Scientist: The target is a DUF2487 family protein from Ignavibacteriota, possibly one domain of it, and the binder is a nanobody.
Target sequence: MFEYPQTPLWKKLGIKEESVLMLVNPPENFIIDLGELPVGVSIQDNNAEFYDIAILFVENLDQLYEQFPSLTALIKPKNRLWVAWYKQSANIPTDVKFEKVQPLGLAEGLTDNKICALNNIWTALQFVIPVAKRKNYR
Starting nanobody: DVQLQESGGGLVQAGGSLRLSCAASGSISSMIAIGWWRQAPGKEREFVARIVLVTNIKLADSVKGRFTISIDSAENTLALQMNRLKPEDTAVYYCFALKDKLYWGQGTQVTVSS

Structure prediction before any mutation:
């Protein structure tokens, strides 16, 4: 007996065949949560020089403010940059919330595109280069 | 609440230079981010440049090599040095600051004639 299909997490995140996925500060079990990835996906840390999709996990605002700008410096027109923080329902102490993450993305010249629960503990907000400005990027 | 006031706009011929300043009511060095957006007639606002955590600079590709952004901590001002100006740089330039939320200035007009 089959349950109705659910959209896999990797698809919600925008991961595709051959994607370069950059994970910064990932939770220990996050790779398991992604499940079976499309053919050719490679996983990199923040030492890589580029990404198709990046996910920055932050436990506090200091991590967010220190690490987010280095990822935005690498962003290209088709890239997806996620920032992940603890859901309120997880009851884990944090000073990170949507009202801190979203304005920082705007200050970096990006726009938020969508929000996604990653699991019971983490939620994430996707940032992209605005469509109107993509012609001016290399 | 943070209040921002731009100055230094004006009319300049192509190839010329202008320096914009932004005065802030609070300490600029305490802002998470501070920078410039611009809006040309009939167009959406576009990112120009910003500084995060006092030292991390980002410039839009369209202005790299021509514009420089800096903080003068002693004067508590943000500056935008604009060199080799083009008619396409004609816009209202807005200062912004991120503290508890995003704050915007009233804007200063820059007009670049050919």
């Amino acid at each position: 007996m089959f349950e109705y299909p659910q959209t896999p997490l990797w698809k919600k995140l925008g991961i595709k065949e051959e994607s370069v996925l950059m994970l910064v500060n990932p939770p220990e079990n996050f790779i398991i949560d992604l499940g079976e990835l499309p053919v050719g996906v490679s996983i990199q840390d923040n030492n890589a020089e580029f990404y198709d999709i990046a996910i920055l996990f932050v436990e506090n605002l200091d991590q967010l403010y220190e690490q987010f700008p280095s990822l935005t410096a690498l962003i290209k027109p088709k890239n997806r940059l996620w920032v992940a923080w603890y859901k309120q329902s997880a009851n884990i102490p944090t000073d990170v919330k949507f009202e801190k993450v979203q304005p920082l993305g705007l200050a970096e010249g990006l726009t938020d595109n969508k929000i996604c629960a990653l699991n019971n503990i983490w939620t994430a907000l996707q940032f992209v280069i605005p469509v109107a400005k993509r012609k001016n990027y290399r | 609440d943070v209040q921002l006031q731009e100055s230094g706009g004006g009319l300049v011929q192509a190839g010329g230079s202008l320096r914009l300043s932004c005065a802030a009511s609070g300490s600029i060095s305490s802002m998470i981010a501070i920078g410039w957006w611009r809006q040309a007639p009939g167009k959406e606002r576009e990112f120009v440049a910003r500084i995060v955590l006092v030292t991390n600079i980002k410039l839009a590709d369209s202005v790299k090599g021509r514009f420089t952004i800096s903080i003068d901590s002693a004067e508590n001002t943000l500056a935008l040095q604009m060199n080799r100006l083009k008619p396409e740089d004609t816009a209202v330039y807005y200062c912004f600051a991120l503290k508890d939320k995003l704050y915007w200035g009233q804007g200063t007009q820059v007009t670049v004639s050919s």
Numbering simply runs along each chain as shown. The structures are computed, and every effect on binding comes from a structure prediction model's scoring of the interface, not from a measurement. The first variant carries four mutations: V52L in CDR2, and L98A, D100E and L102I in CDR3. How does it compare with the starting design?

Colleague: It ranks far worse, so the starting design remains the parent. In that parent, V52 rests against the target's P69, L98 against P103 and L104, and L102 against P103 and L106, while D100 has only slight contact with K100. For the variant, the model finds no placement it trusts, so there are no new contacts to compare. L98A does remove much of a greasy side chain, which may hurt, but four mutations came together and none can be singled out.

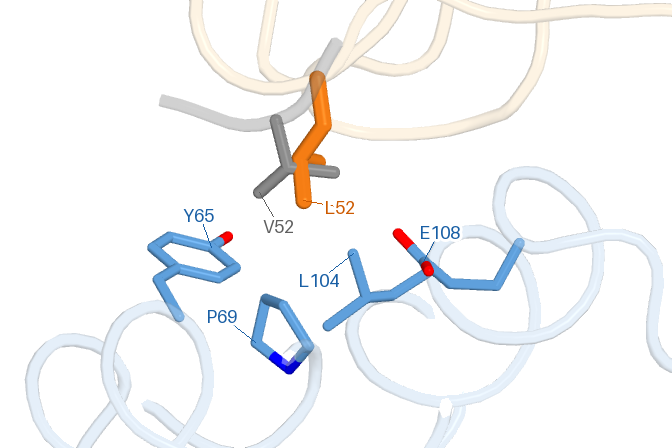
Close-up of V52L, with the old side chain in gray, the new one in orange and the target's Y65, P69, L104 and E108 in blue. Only one of the repeated predictions is pictured each time, with dashes for its possible hydrogen bonds; the discussion ignores those that don't recur across predictions.

Scientist: The next variant has N56Q and K58S in CDR2, with L98F and D100R in CDR3. What happens?

Colleague: Predicted affinity decreases sharply, and the parent stays. Again the model offers no reliable pose. Before the change, K58 hydrogen-bonds to the backbone of the target's E108, L98 sits on P103 and L104, and N56 and D100 make only slight contact with P69 and K100. One plausible problem is charge: D100R puts a positive side chain near the target's positive K100. K58S also gives up a long, charged side chain, so the blame can't be assigned.

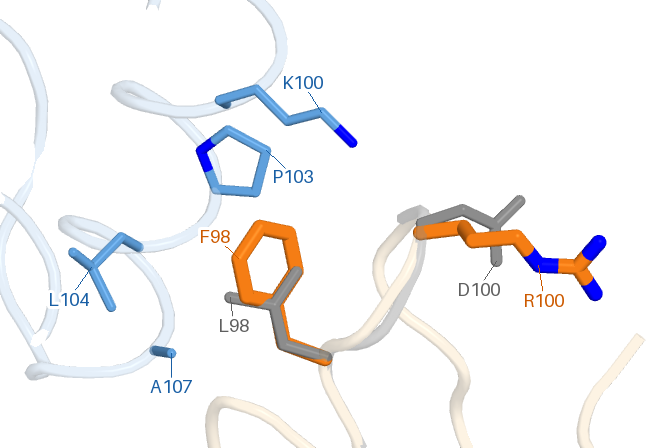
Close-up of L98F and D100R, with the variant laid onto the earlier design's pose and the target's K100, P103, L104 and A107 drawn.

Scientist: And R50H, L53M and N56F in CDR2, together with L98I in CDR3?

Colleague: This one is also predicted to diminish binding by a wide margin, and it is not carried forward. The parent's R50 forms a salt bridge with the target's E108, and L53 lies against Y65 and E66. The model can't place the variant with confidence, so the fate of those contacts is unknown. Histidine is shorter than arginine and often uncharged, so a weakened salt bridge is a reasonable suspicion, though the other three mutations could matter as much.

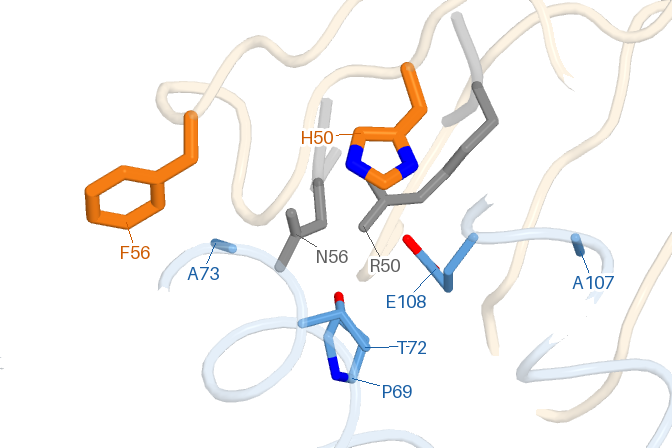
Close-up of R50H and N56F, with the target's P69, T72, A73, A107 and E108 drawn.

Scientist: Next come I32V in CDR1, V52W in CDR2, and D100E and L102F in CDR3, all at once.

Colleague: The modelled interaction gets stronger, and all four mutations pass into the new parent. V52 touched only P69; W52 reaches Y65, F68, P69, L104 and E108 on the target and hydrogen-bonds to the backbone of Y65. F102 keeps P103 and L106 and adds A107. E100 gains a hydrogen bond to K100 through its own backbone, and V32 still sits on Y65. Elsewhere, K58 now forms a salt bridge with E108, and W37 contacts L106 and hydrogen-bonds to its backbone, while L98 loses L104. Larger aromatic side chains probably suit this greasy surface, but the gain belongs to the set.

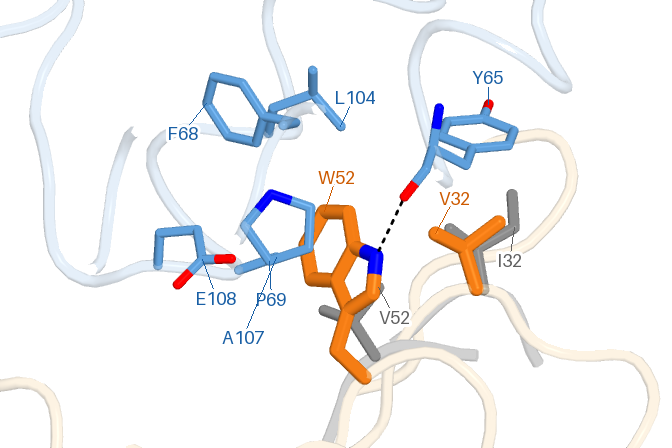
Close-up of V52W and I32V, with the target's Y65, F68, P69, L104, A107 and E108 drawn.

Scientist: From that parent, what does a single CDR2 mutation, L53W, do?

Colleague: It ranks far worse, and the parent is unchanged. L53 has only light contact with the target's Y65 here, so little seems to be at stake, yet the model no longer settles on a pose for the tryptophan variant. A broad, rigid ring may be hard to accommodate at this spot. That is a guess, since there are no variant contacts to check it against. W52, right next door, shows that a side chain welcome at one position need not suit its neighbor.

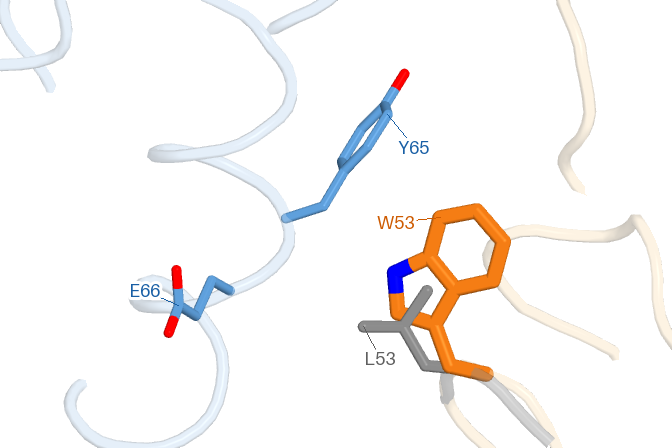
Close-up of L53W, with the target's Y65 and E66 drawn.

Scientist: Then V32T, alone in CDR1?

Colleague: Predicted affinity decreases, so V32 is kept. Both side chains rest against the target's Y65, and the listed contact does not change. Valine and threonine are close in size, but threonine swaps a methyl for a hydroxyl. The likely cost is that polar group beside an aromatic ring, with no hydrogen bond to the target showing up in return.

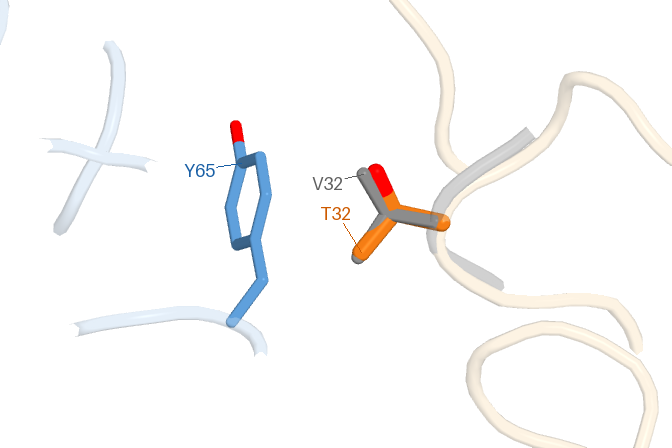
Close-up of V32T, with the target's Y65 drawn.

Scientist: What about F102I in CDR3, again on its own?

Colleague: The modelled interaction gets weaker, and F102 stays in the parent. Phenylalanine covers P103, L106 and A107 on the target; isoleucine holds on to the first two and loses A107. Both are greasy, so the smaller, non-aromatic side chain probably just covers less of the surface. Because this mutation stands alone, it supports phenylalanine at position 102 more directly than the earlier four-mutation variant could.

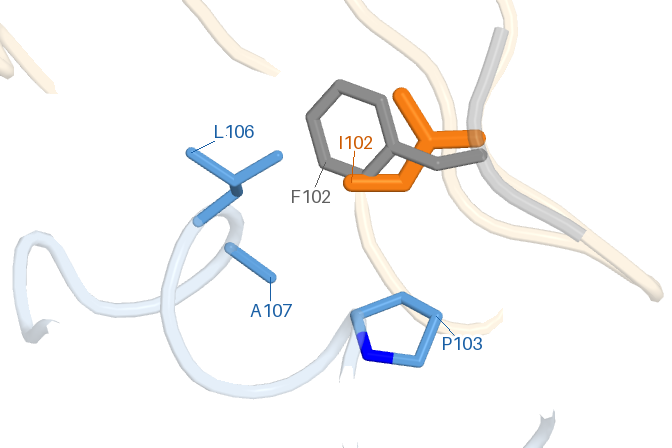
Close-up of F102I, with the target's P103, L106 and A107 drawn.

Scientist: Position 53 again, this time L53R.

Colleague: This mutation is predicted to boost binding, and R53 joins the parent. The contacts are modest: L53 lightly touched the target's Y65, and R53 lightly touches Y65 and E66. A positive side chain near the negative E66 is a sensible source of the gain, although no salt bridge is seen between them. Arginine is large too, so size alone can't be what counted against tryptophan; flexibility and charge may make the difference.

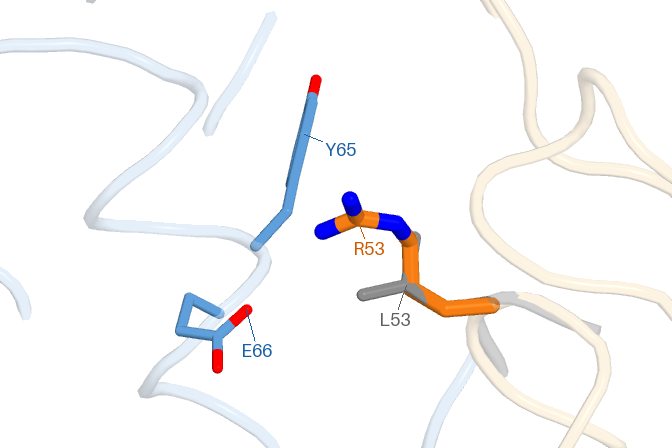
Close-up of L53R, with the target's Y65 and E66 drawn.

Scientist: Now W52F, which keeps an aromatic ring at that CDR2 position.

Colleague: It ranks worse, and W52 remains. Phenylalanine still reaches the target's Y65 and P69 and picks up L104, but it loses F68, E108 and the hydrogen bond to the backbone of Y65. Other contacts go as well: W37's hydrogen bond to the backbone of L106, K58's salt bridge with E108, and E100's backbone hydrogen bond to K100. Phenylalanine is smaller and has no polar group on its ring, which fits the loss of both coverage and the hydrogen bond.

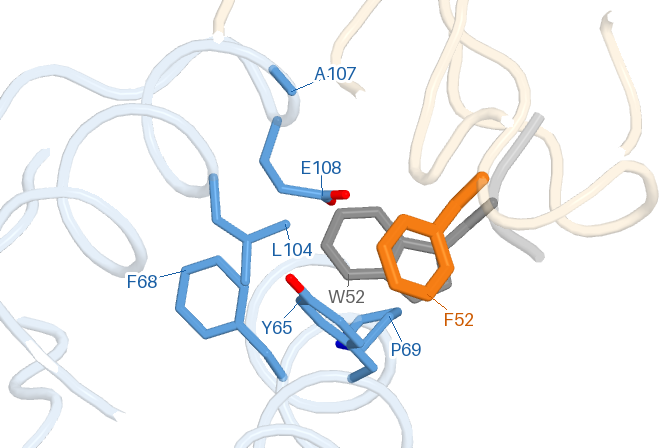
Close-up of W52F, with the target's Y65, F68, P69, L104, A107 and E108 drawn.

Scientist: And K99S in CDR3?

Colleague: Predicted affinity increases, and S99 enters the parent. The local contacts don't explain it, because neither K99 nor S99 has a steady contact with the target. The one listed gain is elsewhere: the framework residue E46 now forms a salt bridge with the target's K133. That pairing of opposite charges may contribute, but how a change at position 99 would bring it about is not clear.

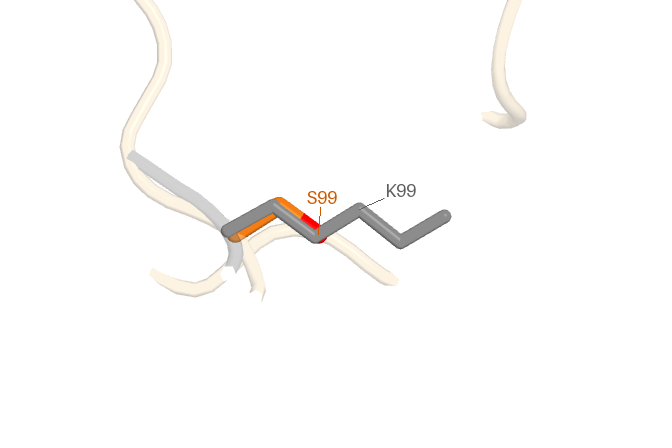
Close-up of K99S, with no target residue near enough to be drawn.

Scientist: Does W52F behave differently now that the parent has S99?

Colleague: No, it is again predicted to diminish binding, and W52 stays. As before, phenylalanine keeps the target's Y65 and P69, gains L104, and gives up F68, E108 and the hydrogen bond to the Y65 backbone. This time the losses elsewhere are E46's salt bridge with K133 and E100's backbone hydrogen bond to K100. The same result in two parents strengthens the inference that tryptophan's extra size and polar ring group are useful here.

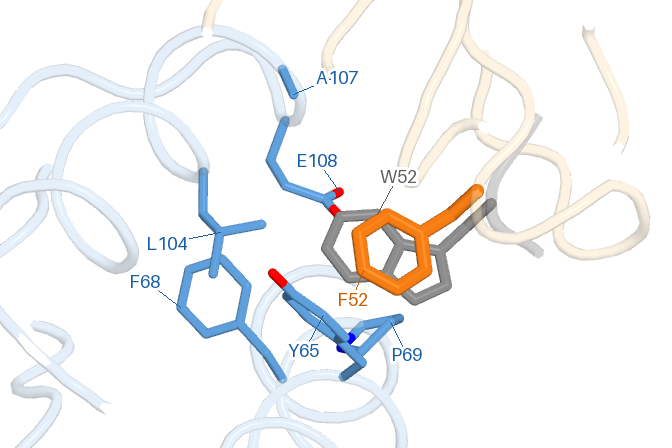
Close-up of W52F in the later parent, with the target's Y65, F68, P69, L104, A107 and E108 drawn.

Scientist: At position 102, what does a charged side chain do, in F102E?

Colleague: The modelled interaction gets much weaker, so F102 is kept. Glutamate still touches the target's L106 but loses P103 and A107. There is some compensation: R50 gains contact with A107 and a hydrogen bond to its backbone, and W52 gains L104. Evidently that is not enough. A negative charge facing a mostly greasy patch is the likely problem, and the drop is larger than the one for isoleucine, which at least stays nonpolar.

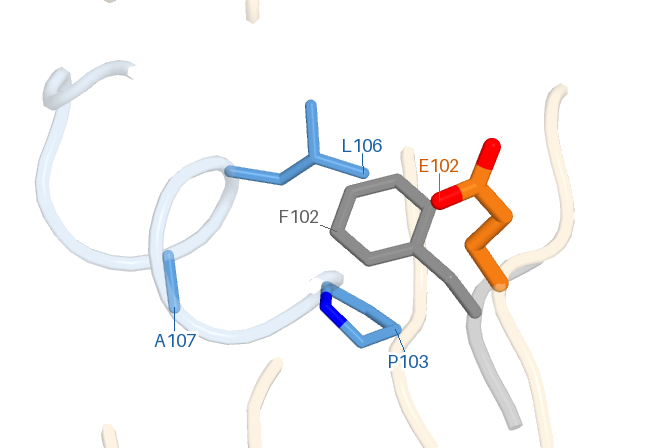
Close-up of F102E, with the target's P103, L106 and A107 drawn.

Scientist: Next, a combined variant: R50S, W52L and K58L in CDR2, plus E100A in CDR3.

Colleague: It ranks far worse, and none of the four is carried forward. Here the model does give contacts. R50's salt bridge with the target's E108 becomes a plain hydrogen bond from S50, and K58's salt bridge and backbone hydrogen bond at E108 give way to greasy contact from L58. L52 keeps P69 and gains L104 but loses the rest of tryptophan's contacts. E100's link to K100 disappears, as do W37's hydrogen bond and E46's salt bridge. New contacts from N56 to P69 and D61 to Y137 don't make up for this. Losing two positive charges around E108 is a likely factor, though the mutations can't be separated.

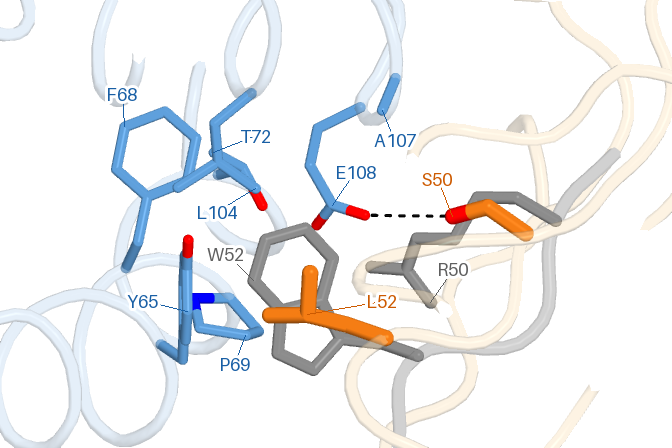
Close-up of W52L and R50S, with the target's Y65, F68, P69, T72, L104, A107 and E108 drawn.

Scientist: How about V32Y, W52I, F96W and F102Y together, across all three of the regions CDR1, CDR2 and CDR3?

Colleague: Predicted affinity falls steeply, and the parent holds. The model can't position this variant reliably. In the parent, V32 sits on the target's Y65, F96 on A107, and F102 on P103, L106 and A107, with W52 spanning Y65, F68, P69 and E108. W52I gives up an aromatic side chain that W52F already suggests is valuable, but the other three changes may share the blame.

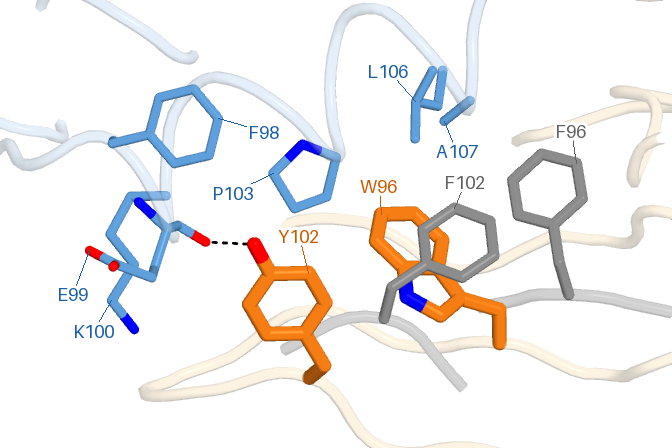
Close-up of F102Y and F96W, with the target's F98, E99, K100, P103, L106 and A107 drawn.

Scientist: And F102D, the shorter acid at that position?

Colleague: It too is predicted to diminish binding by a large margin, leaving F102 in place. Aspartate keeps only the target's L106, losing P103 and A107, much as glutamate does. R50 again picks up A107 and its backbone, and W52 gains L104 but loses E108. With both acids giving a large drop, negative charge against this greasy patch looks like the common fault.

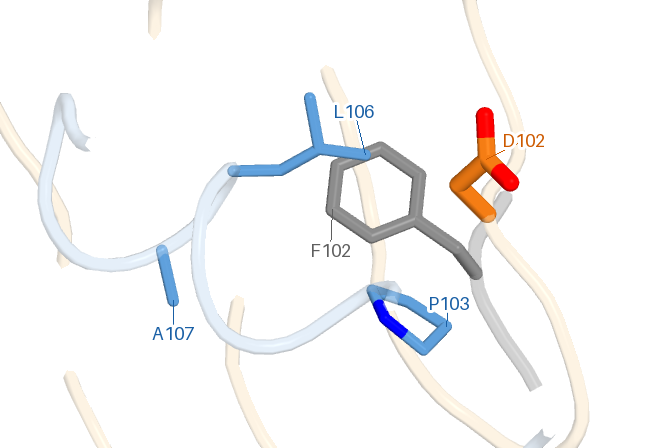
Close-up of F102D, with the target's P103, L106 and A107 drawn.

Scientist: What of W52I in CDR2 with L98F, E100G and F102G in CDR3?

Colleague: This variant ranks far worse, and the parent is retained. No trustworthy pose emerges. Two large aromatic side chains go at once, W52 and F102, and glycine offers no side chain at all to cover the target's P103, L106 and A107. That is a plausible cause, but L98F and E100G are also present, so their separate effects stay unknown.

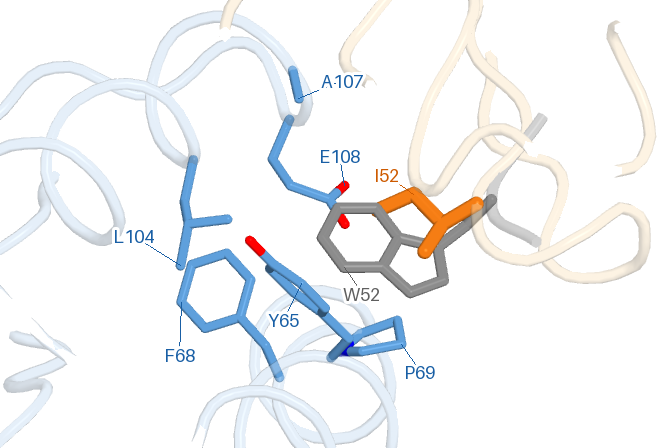
Close-up of W52I, with the variant laid onto the earlier design's pose and the target's Y65, F68, P69, L104, A107 and E108 drawn.

Scientist: One more combination: R50L, R53Y and K58G in CDR2, with F96M in CDR3.

Colleague: The modelled interaction gets far weaker, and the parent stands. Three positive side chains vanish together. Two of them, R50 and K58, form salt bridges with the target's E108, and R53 lies against Y65. Losing that charge probably matters, but the model gives no dependable pose, and F96M changes the contact with A107 as well.

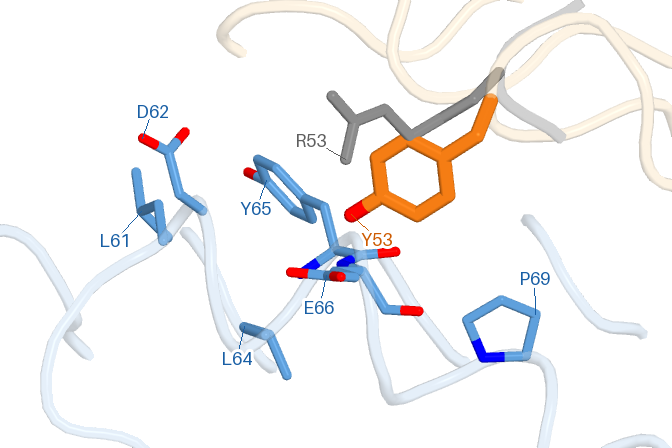
Close-up of R53Y, with the variant laid onto the earlier design's pose and the target's L61, D62, L64, Y65, E66 and P69 drawn.

Scientist: So which design finishes on top?

Colleague: The parent that took on K99S. It differs from the start by I32V, V52W, L53R, K99S, D100E and L102F, and it ranks far better than the starting design, with a confidently predicted interface.
Final sequence: DVQLQESGGGLVQAGGSLRLSCAASGSISSMVAIGWWRQAPGKEREFVARIWRVTNIKLADSVKGRFTISIDSAENTLALQMNRLKPEDTAVYYCFALSEKFYWGQGTQVTVSS

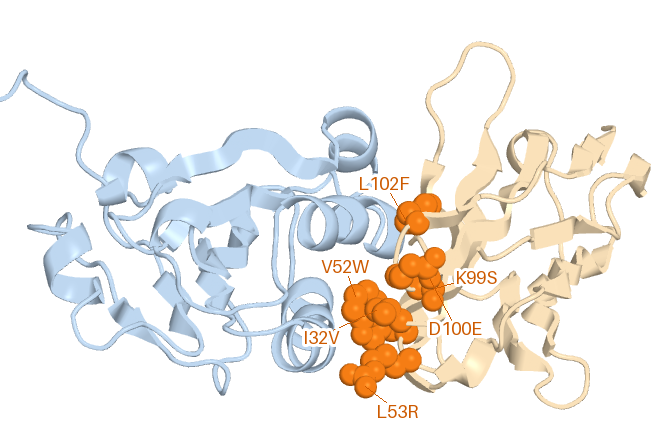
The whole final complex, with the target in pale blue, the binder in pale orange and the side chains that differ from the start as orange spheres.

Scientist: What does this target want from a binder, then?

Colleague: The predictions favor large aromatic side chains on its greasy surface. Position 52 does best with tryptophan, which covers Y65, F68 and P69 and hydrogen-bonds to the backbone of Y65; phenylalanine falls short in two parents. Position 102 favors phenylalanine against P103, L106 and A107. Isoleucine is weaker there, and acids are much worse.

Around E108, the predictions favor keeping positive charge at R50 and K58. Every variant that replaces either one ranks far worse, but always alongside other mutations, so that lesson is tentative. Position 53 favors arginine near E66 and disfavors tryptophan. Position 32 favors a small greasy side chain on Y65, with valine ahead of threonine.

The evidence is thinner elsewhere. F96 on A107 and L98 near P103 were replaced only in combinations that ranked far worse, so keeping them is the cautious choice. E100 arrived in a successful set, and its contact with K100 is through the backbone, so the value of its side chain is unsettled. Serine is favored at 99 without a clear reason. W37, F47 and E46 also contact the target, the last through K133, but they were never varied. What to avoid, above all, is an acid facing the P103, L106 and A107 patch, or trading away the tryptophan at 52.